Redesigning a minibinder for a bacterial BFN domain-containing protein

Target: MRILGLIFDPNLNTTVVVLLDPERERVLPIWIGPMEGNAIAIGMEKVATPRPMTHDLMKNFLEQFHVTVSKVVVTDLTDDTFYASVYLGVDGKELALDARPSDAIALAVRMEAPIYCAERVMEAAAELGLLKQRSDFSESEDMKRWLENLNPDDFGKYKM

Starting binder: SEREEKRRLIREKIRLLRERLREDPDPRRSEAEFIAFLAVLMAGRFSAEELRQFKASLESGEARFIPYDQ

Predicted complex (target, then binder):
Amino acid sequence: MRILGLIFDPNLNTTVVVLLDPERERVLPIWIGPMEGNAIAIGMEKVATPRPMTHDLMKNFLEQFHVTVSKVVVTDLTDDTFYASVYLGVDGKELALDARPSDAIALAVRMEAPIYCAERVMEAAAELGLLKQRSDFSESEDMKRWLENLNPDDFGKYKM
Amino acid sequence: SEREEKRRLIREKIRLLRERLREDPDPRRSEAEFIAFLAVLMAGRFSAEELRQFKASLESGEARFIPYDQ
């Protein structure tokens, strides 16, 4: 998986990290909190901040103790909640730590670690209608037919 | 008809996103922004009211996309 980017909407107080699977051209949006999104954005753009950010401090701790981040994995999707693990390398041993996806991604960006997503998460996301193919957004005939039949009221998460 | 009005609303949303893509000097960023906004719109996580607000935020430019180029 690669980070395609972040979406911020201040009017909805909504932040979405969008992941891309380049091999199968699958697109996965993950809703996160706005502060968590800011932490990822700062790491992505390498913005110098006037105050130390928590994830920068975490990077410094890992580096001081010669700990690597070998990968982060989005491991589970249960009850509309995504779960992740941060994989650490210490003296040739590997440790996995449970983490929120937002924190795992924020650290992965800073440590330049690869981001993976378990196939069971991709399958669960597909069942929920979250997972899209990149080709679904081309000007293909299938995309045009889909847009023509789209009902904005059918996209509601909750009954209105 | 109600179906034709829904089609007009959807085509308008897509037209606005495409106009933003054409105005962006980096084509890779413009495509990424288009894909990201559409993925969010089509994910079914917004209520009808939230979709209306998100559409307004896209039209006003208040909804922002920050690409990651790595």
């Amino acid at each position: 998986m690669r980070i395609l980017g972040l979406i911020f909407d201040p009017n909805l107080n909504t932040t979405v990290v969008v992941l891309l699977d380049p091999e199968r051209e699958r697109v996965l949006p993950i809703w996160i909190g706005p502060m968590e999104g800011n932490a990822i954005a700062i790491g992505m753009e390498k913005v110098a901040t006037p105050r130390p950010m928590t994830h920068d401090l975490m990077k410094n701790f890992l580096e001081q103790f010669h700990v690597t981040v070998s990968k982060v994995v989005v491991t589970d999707l249960t009850d509309d909640t995504f779960y992740a693990s941060v994989y650490l390398g210490v003296d040739g041993k590997e440790l996995a730590l449970d983490a929120r996806p937002s924190d795992a991604i924020a650290l992965a960006v800073r440590m330049e670690a690869p981001i993976y997503c378990a196939e069971r998460v991709m399958e669960a996301a597909a069942e929920l209608g979250l997972l899209k193919q990149r080709s679904d957004f081309s000007e293909s005939e299938d995309m045009k037919r889909w847009l023509e039949n789209l009902n904005p009221d059918d996209f509601g998460k909750y009954k209105m | 008809s109600e179906r034709e009005e829904k089609r007009r609303l959807i085509r308008e949303k897509i037209r606005l996103l495409r106009e933003r893509l054409r105005e962006d000097p980096d084509p890779r960023r413009s495509e990424a922004e288009f894909i990201a906004f559409l993925a969010v719109l089509m994910a079914g996580r917004f209520s009808a009211e939230e979709l209306r607000q998100f559409k307004a935020s896209l039209e006003s430019g208040e909804a922002r996309f920050i690409p990651y180029d790595q």

All structures and binding changes here come from a computer model assessing predicted interfaces, not from measurement.

1. Problem: How does the binder's Gln53→Leu variant compare with the starting design? Solution: It is predicted to bind about as well. Gln53, in the third helix, rests against target Asn11 and Leu12. Leucine keeps only Leu12, a natural greasy partner, and the pose shifts. The starting design remains the current lead.

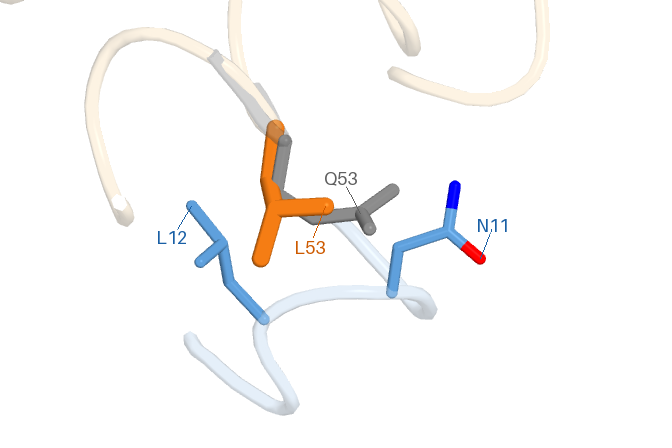
Gln53→Leu beside target Asn11 and Leu12, with the old side chain gray, the new one orange and target residues blue. Each close-up shows one of several predicted models, with close polar atoms joined by dashes; a bond that most other predictions lack is treated as absent in the text.

2. Problem: Is Lys13→Gln expected to increase affinity? Solution: Yes, an increase is expected, and this becomes the current lead. Neither side chain holds a steady target contact from the first helix, so the effect is probably indirect. As the binder repositions, its Arg7 hydrogen-bonds to the backbone of target Leu150, and its Ile10 trades target Leu147 for Phe155.

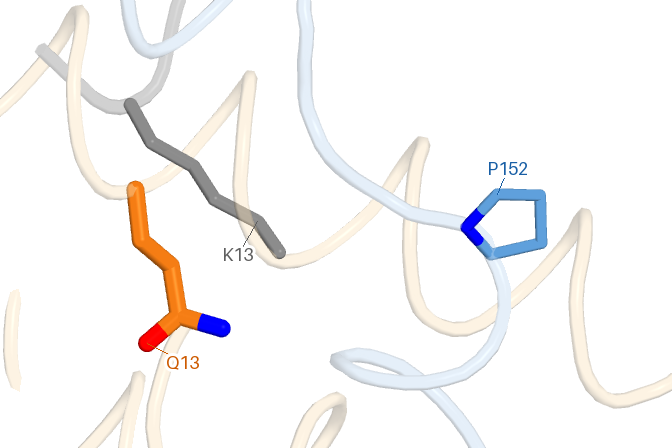
Lys13→Gln, shown with target Pro152.

3. Problem: Is Phe65→Trp an improvement over the current lead? Solution: No, the model sees a big step backward. Phe65, on the binder's strand, lies against target Leu4 and Gly5. Tryptophan also reaches Leu6, Ile7 and Val18, but binder Ala32 loses target Leu4 and first-helix contacts disappear. The larger ring may crowd its neighbors out of place.

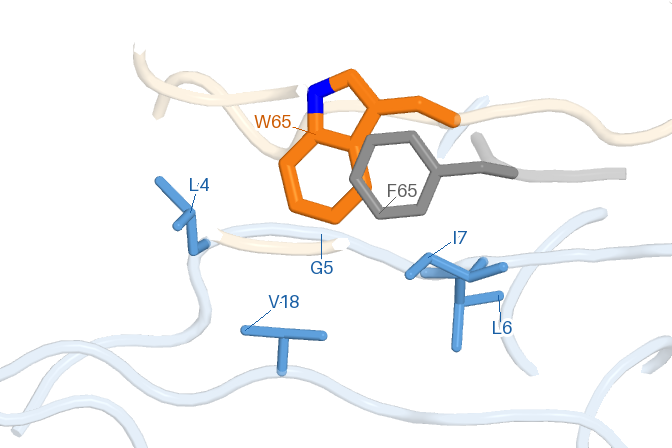
Phe65→Trp with target Leu4, Gly5, Leu6, Ile7 and Val18.

4. Problem: Does binding survive Gln70→Asp intact? Solution: Yes, predicted binding holds, and the lead stays. The binder's last residue only grazes target Arg2 and Ile3. Aspartate could in principle pair with that arginine, but it makes no lasting contact.

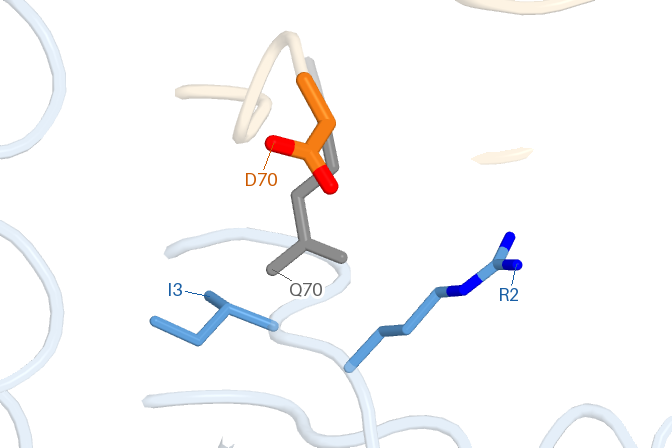
Gln70→Asp near target Arg2 and Ile3.

5. Problem: How does Ile10→Tyr alter recognition of the target? Solution: Modelled recognition is about the same, so the swap is not kept. This first-helix position exchanges target Phe155 for Trp146 and Leu150, one hydrophobic surface for another. Binder Arg18 gains a salt bridge to target Glu139 while binder Arg7 loses its hydrogen bond, changes that may cancel.

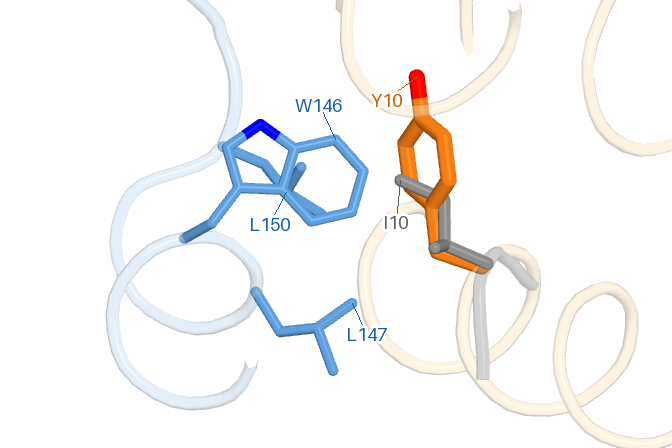
Ile10→Tyr with target Trp146, Leu147 and Leu150, the old binder overlaid on the new pose.

6. Problem: Does Arg45→Pro/Pro67→Glu weaken binding? Solution: Yes, a large drop is predicted, though the model cannot place this binder reliably. In the lead, loop residue Arg45 leans on target Trp31, and strand residue Pro67 brushes target Leu4, Gly5 and Met44. Proline might distort the loop, or glutamate might suit those uncharged neighbors poorly, but neither swap can be singled out.

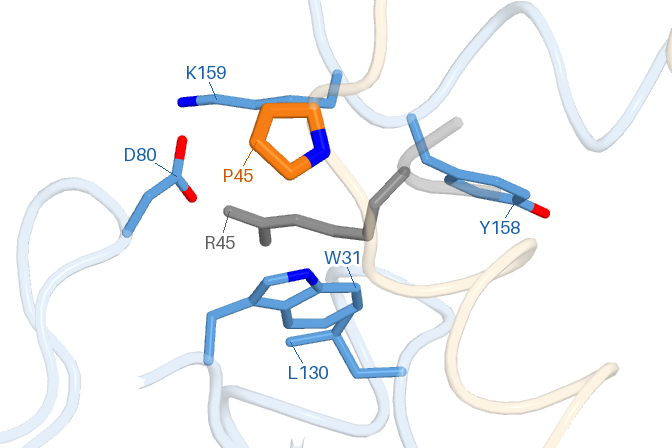
Arg45→Pro with target Trp31, Asp80, Leu130, Tyr158 and Lys159.

7. Problem: How does the Ala39→Tyr variant bind compared with the current lead? Solution: It is predicted to bind more weakly. Ala39, in the second helix, sits lightly against target Val27, Pro29 and Phe137. Tyrosine presses on Val27 and Lys132 and hydrogen-bonds to the backbone of Lys132 and Arg134. The pose moves, however, suggesting that making room for the ring costs more than those bonds repay.

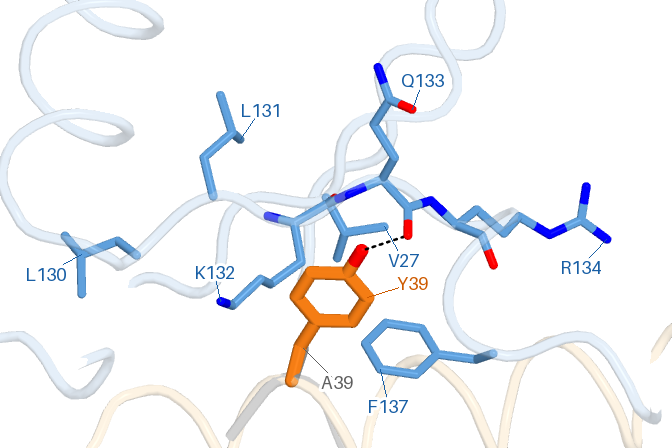
Ala39→Tyr among target residues including Val27, Lys132, Arg134 and Phe137.

8. Problem: Is Arg18→Lys/Ser30→Ala expected to increase affinity? Solution: Yes, tighter binding is expected, and both swaps enter the lead. Position 18, in the first helix, stays positive but moves from target Met143 to Leu147, which binder Ile14 releases. Position 30 has no steady target contact either way, though alanine generally favors a helix more than serine does. Either swap could be responsible.

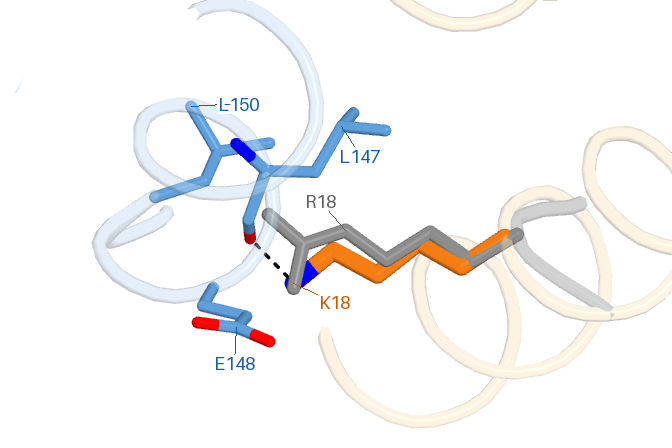
Arg18→Lys with target Leu147, Glu148 and Leu150, the old binder overlaid on the new pose.

9. Problem: Is Val40→Phe/Arg64→Met an improvement over the current lead? Solution: No, it is computed to be far worse. Val40, in the second helix, nestles among target Ile7, Val16 and Trp31. Phenylalanine leaves that hydrophobic patch for Lys132 and Phe137 as the pose shifts, while Met64 preserves the strand's backbone hydrogen bond to target Phe8. An oversized ring is the likelier cause, but the swaps are not tested separately.

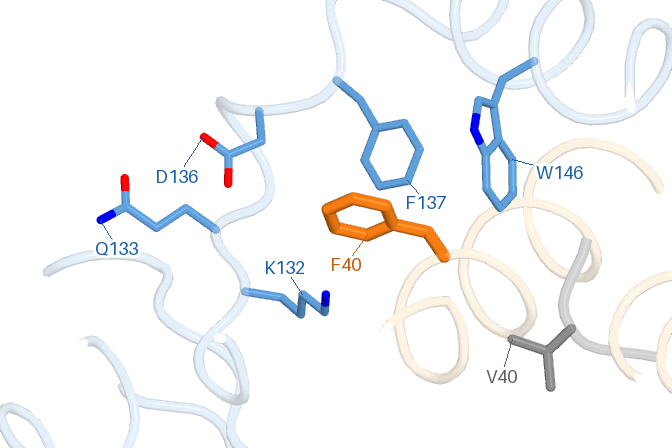
Val40→Phe with target residues including Lys132, Phe137 and Trp146, the old binder overlaid on the new pose.

10. Problem: Does binding survive Gln13→Ile intact? Solution: Yes, and it is predicted to improve, so Ile13 joins the lead. Position 13 still has no steady partner on the target. Binder Gly44 gains a backbone hydrogen bond to target Gly156, while binder Met42 loses one to target Lys132. These contacts do not readily explain the gain.

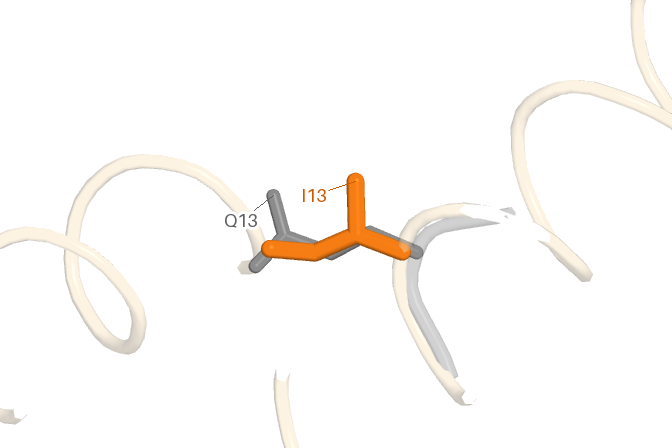
Gln13→Ile, the old binder overlaid on the new pose, with no target residue close enough to draw.

11. Problem: How does Ala32→Asn/Ser57→Gln alter recognition? Solution: Predicted recognition worsens sharply. In the second helix, Asn32 keeps alanine's contact with target Leu4 and adds a hydrogen bond to Arg134. In the third, Ser57 hydrogen-bonds to target Asp9 and Asn11, whereas the longer glutamine merely touches Asn11. Losing those bonds may be the cost, though a polar group beside Leu4 could also hurt.

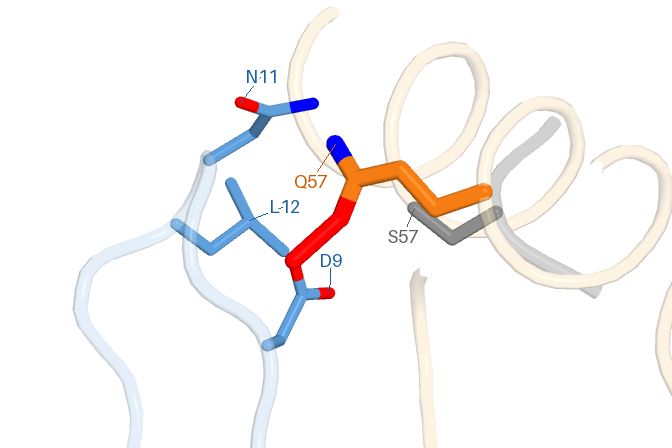
Ser57→Gln with target Asp9, Asn11 and Leu12.

12. Problem: Does Ala36→Leu weaken binding? Solution: Yes, heavily, according to the model. Ala36 points from the second helix at target Ile7 and Val18. Leucine adds Leu4, but the binder shifts and its first-helix contacts rearrange. The chemistry suits this greasy surface, so size is the probable trouble.

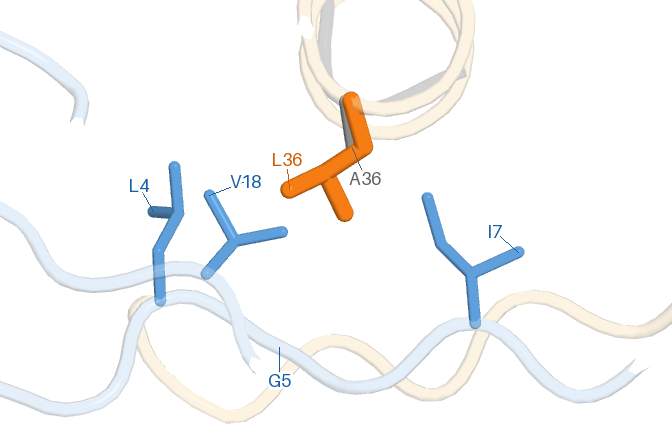
Ala36→Leu with target Leu4, Gly5, Ile7 and Val18, the old binder overlaid on the new pose.

13. Problem: How does the Arg45→Asn/Arg64→Ile variant compare with the current lead? Solution: It is expected to bind much the same, and neither swap is kept. Loop position 45 moves from target Gly156 to Lys159. Ile64 retains the backbone hydrogen bond to target Phe8 and also packs against it. Neither arginine seems essential, and at position 64 that makes sense, since the bond comes from the main chain.

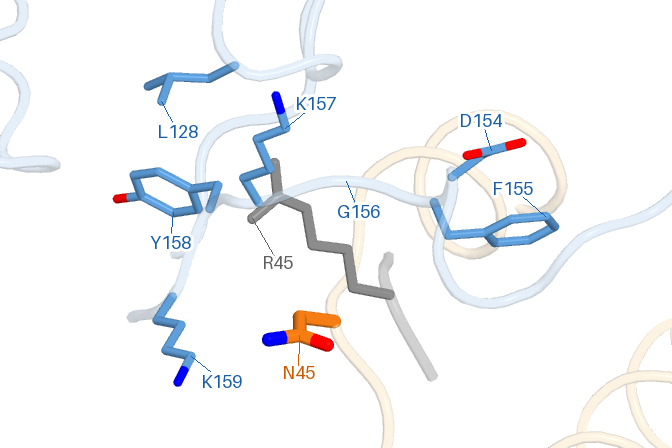
Arg45→Asn with target residues including Gly156, Tyr158 and Lys159.

14. Problem: Is Tyr68→Lys expected to increase affinity? Solution: No, little change is expected, and tyrosine stays. Just past the binder's strand, lysine gives up target Val109 but keeps Ile3, Met44 and the backbone hydrogen bond to Leu4. Its long hydrocarbon stem may stand in for much of the ring.

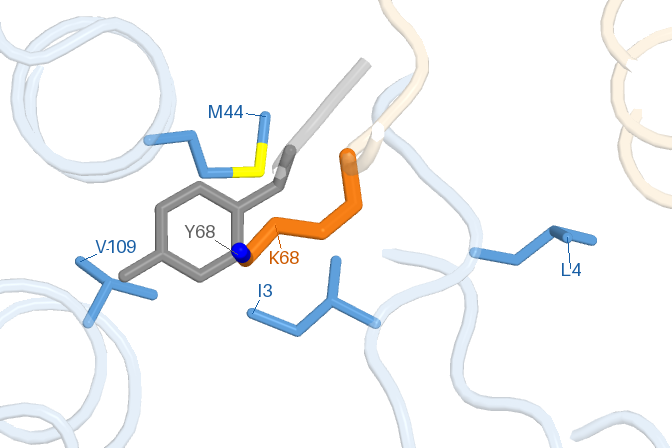
Tyr68→Lys with target Ile3, Leu4, Met44 and Val109.

15. Problem: Is Ala36→Val an improvement over the current lead? Solution: No, it is a large predicted setback. Like leucine, valine adds target Leu4 to Ile7 and Val18 and displaces the binder, whose Ala32 loses Leu4. Valine is also a poorer helix former, but the two results together suggest there is little room beyond a methyl group.

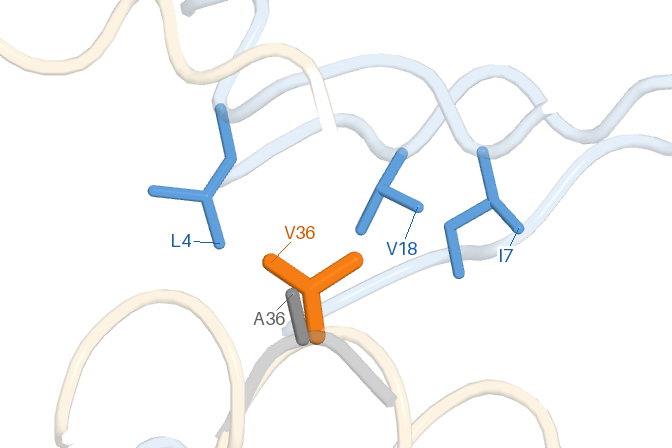
Ala36→Val with target Leu4, Ile7 and Val18, the old binder overlaid on the new pose.

16. Problem: Does binding survive Pro67→Asn intact? Solution: Yes, it is predicted to strengthen, and the swap is kept. Asparagine only skims target Leu4, where proline also brushed Gly5 and Met44. Binder Asp69, however, gains a backbone hydrogen bond to target Leu4, and binder Arg3 forms a salt bridge with target Asp153. Removing proline's rigid ring may let the strand pair further along the target.

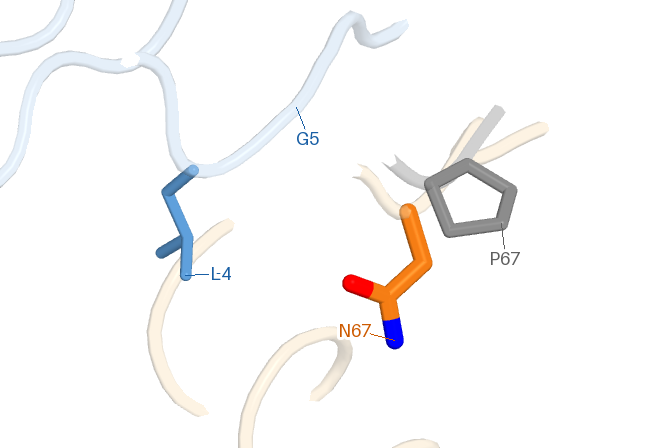
Pro67→Asn beside target Leu4 and Gly5.

The best design overall carries Lys13→Ile/Arg18→Lys/Ser30→Ala/Pro67→Asn. It is predicted to bind far better than the starting design, and the model is confident in its interface.

Final binder: SEREEKRRLIREIIRLLKERLREDPDPRRAEAEFIAFLAVLMAGRFSAEELRQFKASLESGEARFINYDQ

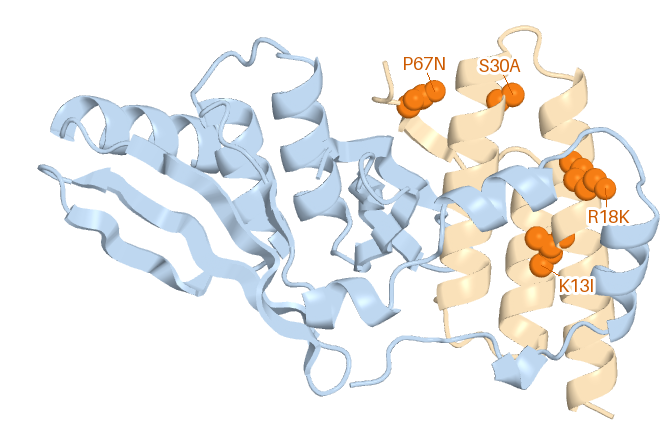
The whole final complex, target pale blue and binder pale orange, with side chains that differ from the start as orange spheres.

What does this target want? The predictions favor a binder strand whose positions 64, 66, 68 and 69 make backbone hydrogen bonds to target Phe8, Leu6 and Leu4. Phenylalanine does better than tryptophan at 65, and asparagine better than proline at 67, while 64 and 68 tolerate other side chains.

On the second helix, they favor compact hydrophobic residues: Ala36 against target Val18, Ala39 against Pro29 and, on less direct evidence, Val40 against Ile7, Val16 and Trp31. Ala32 and the short, polar Ser57, which bonds to target Asp9 and Asn11, also look worth keeping, though they are only changed together.

On the first helix, hydrophobic Ile10 and Ile14 cover target residues including Leu147 and Phe155, and isoleucine is preferred at 13 despite making no steady contact. The main thing to avoid is extra bulk at 36, 39 or 65, where larger side chains touch more of the target yet lower predicted binding.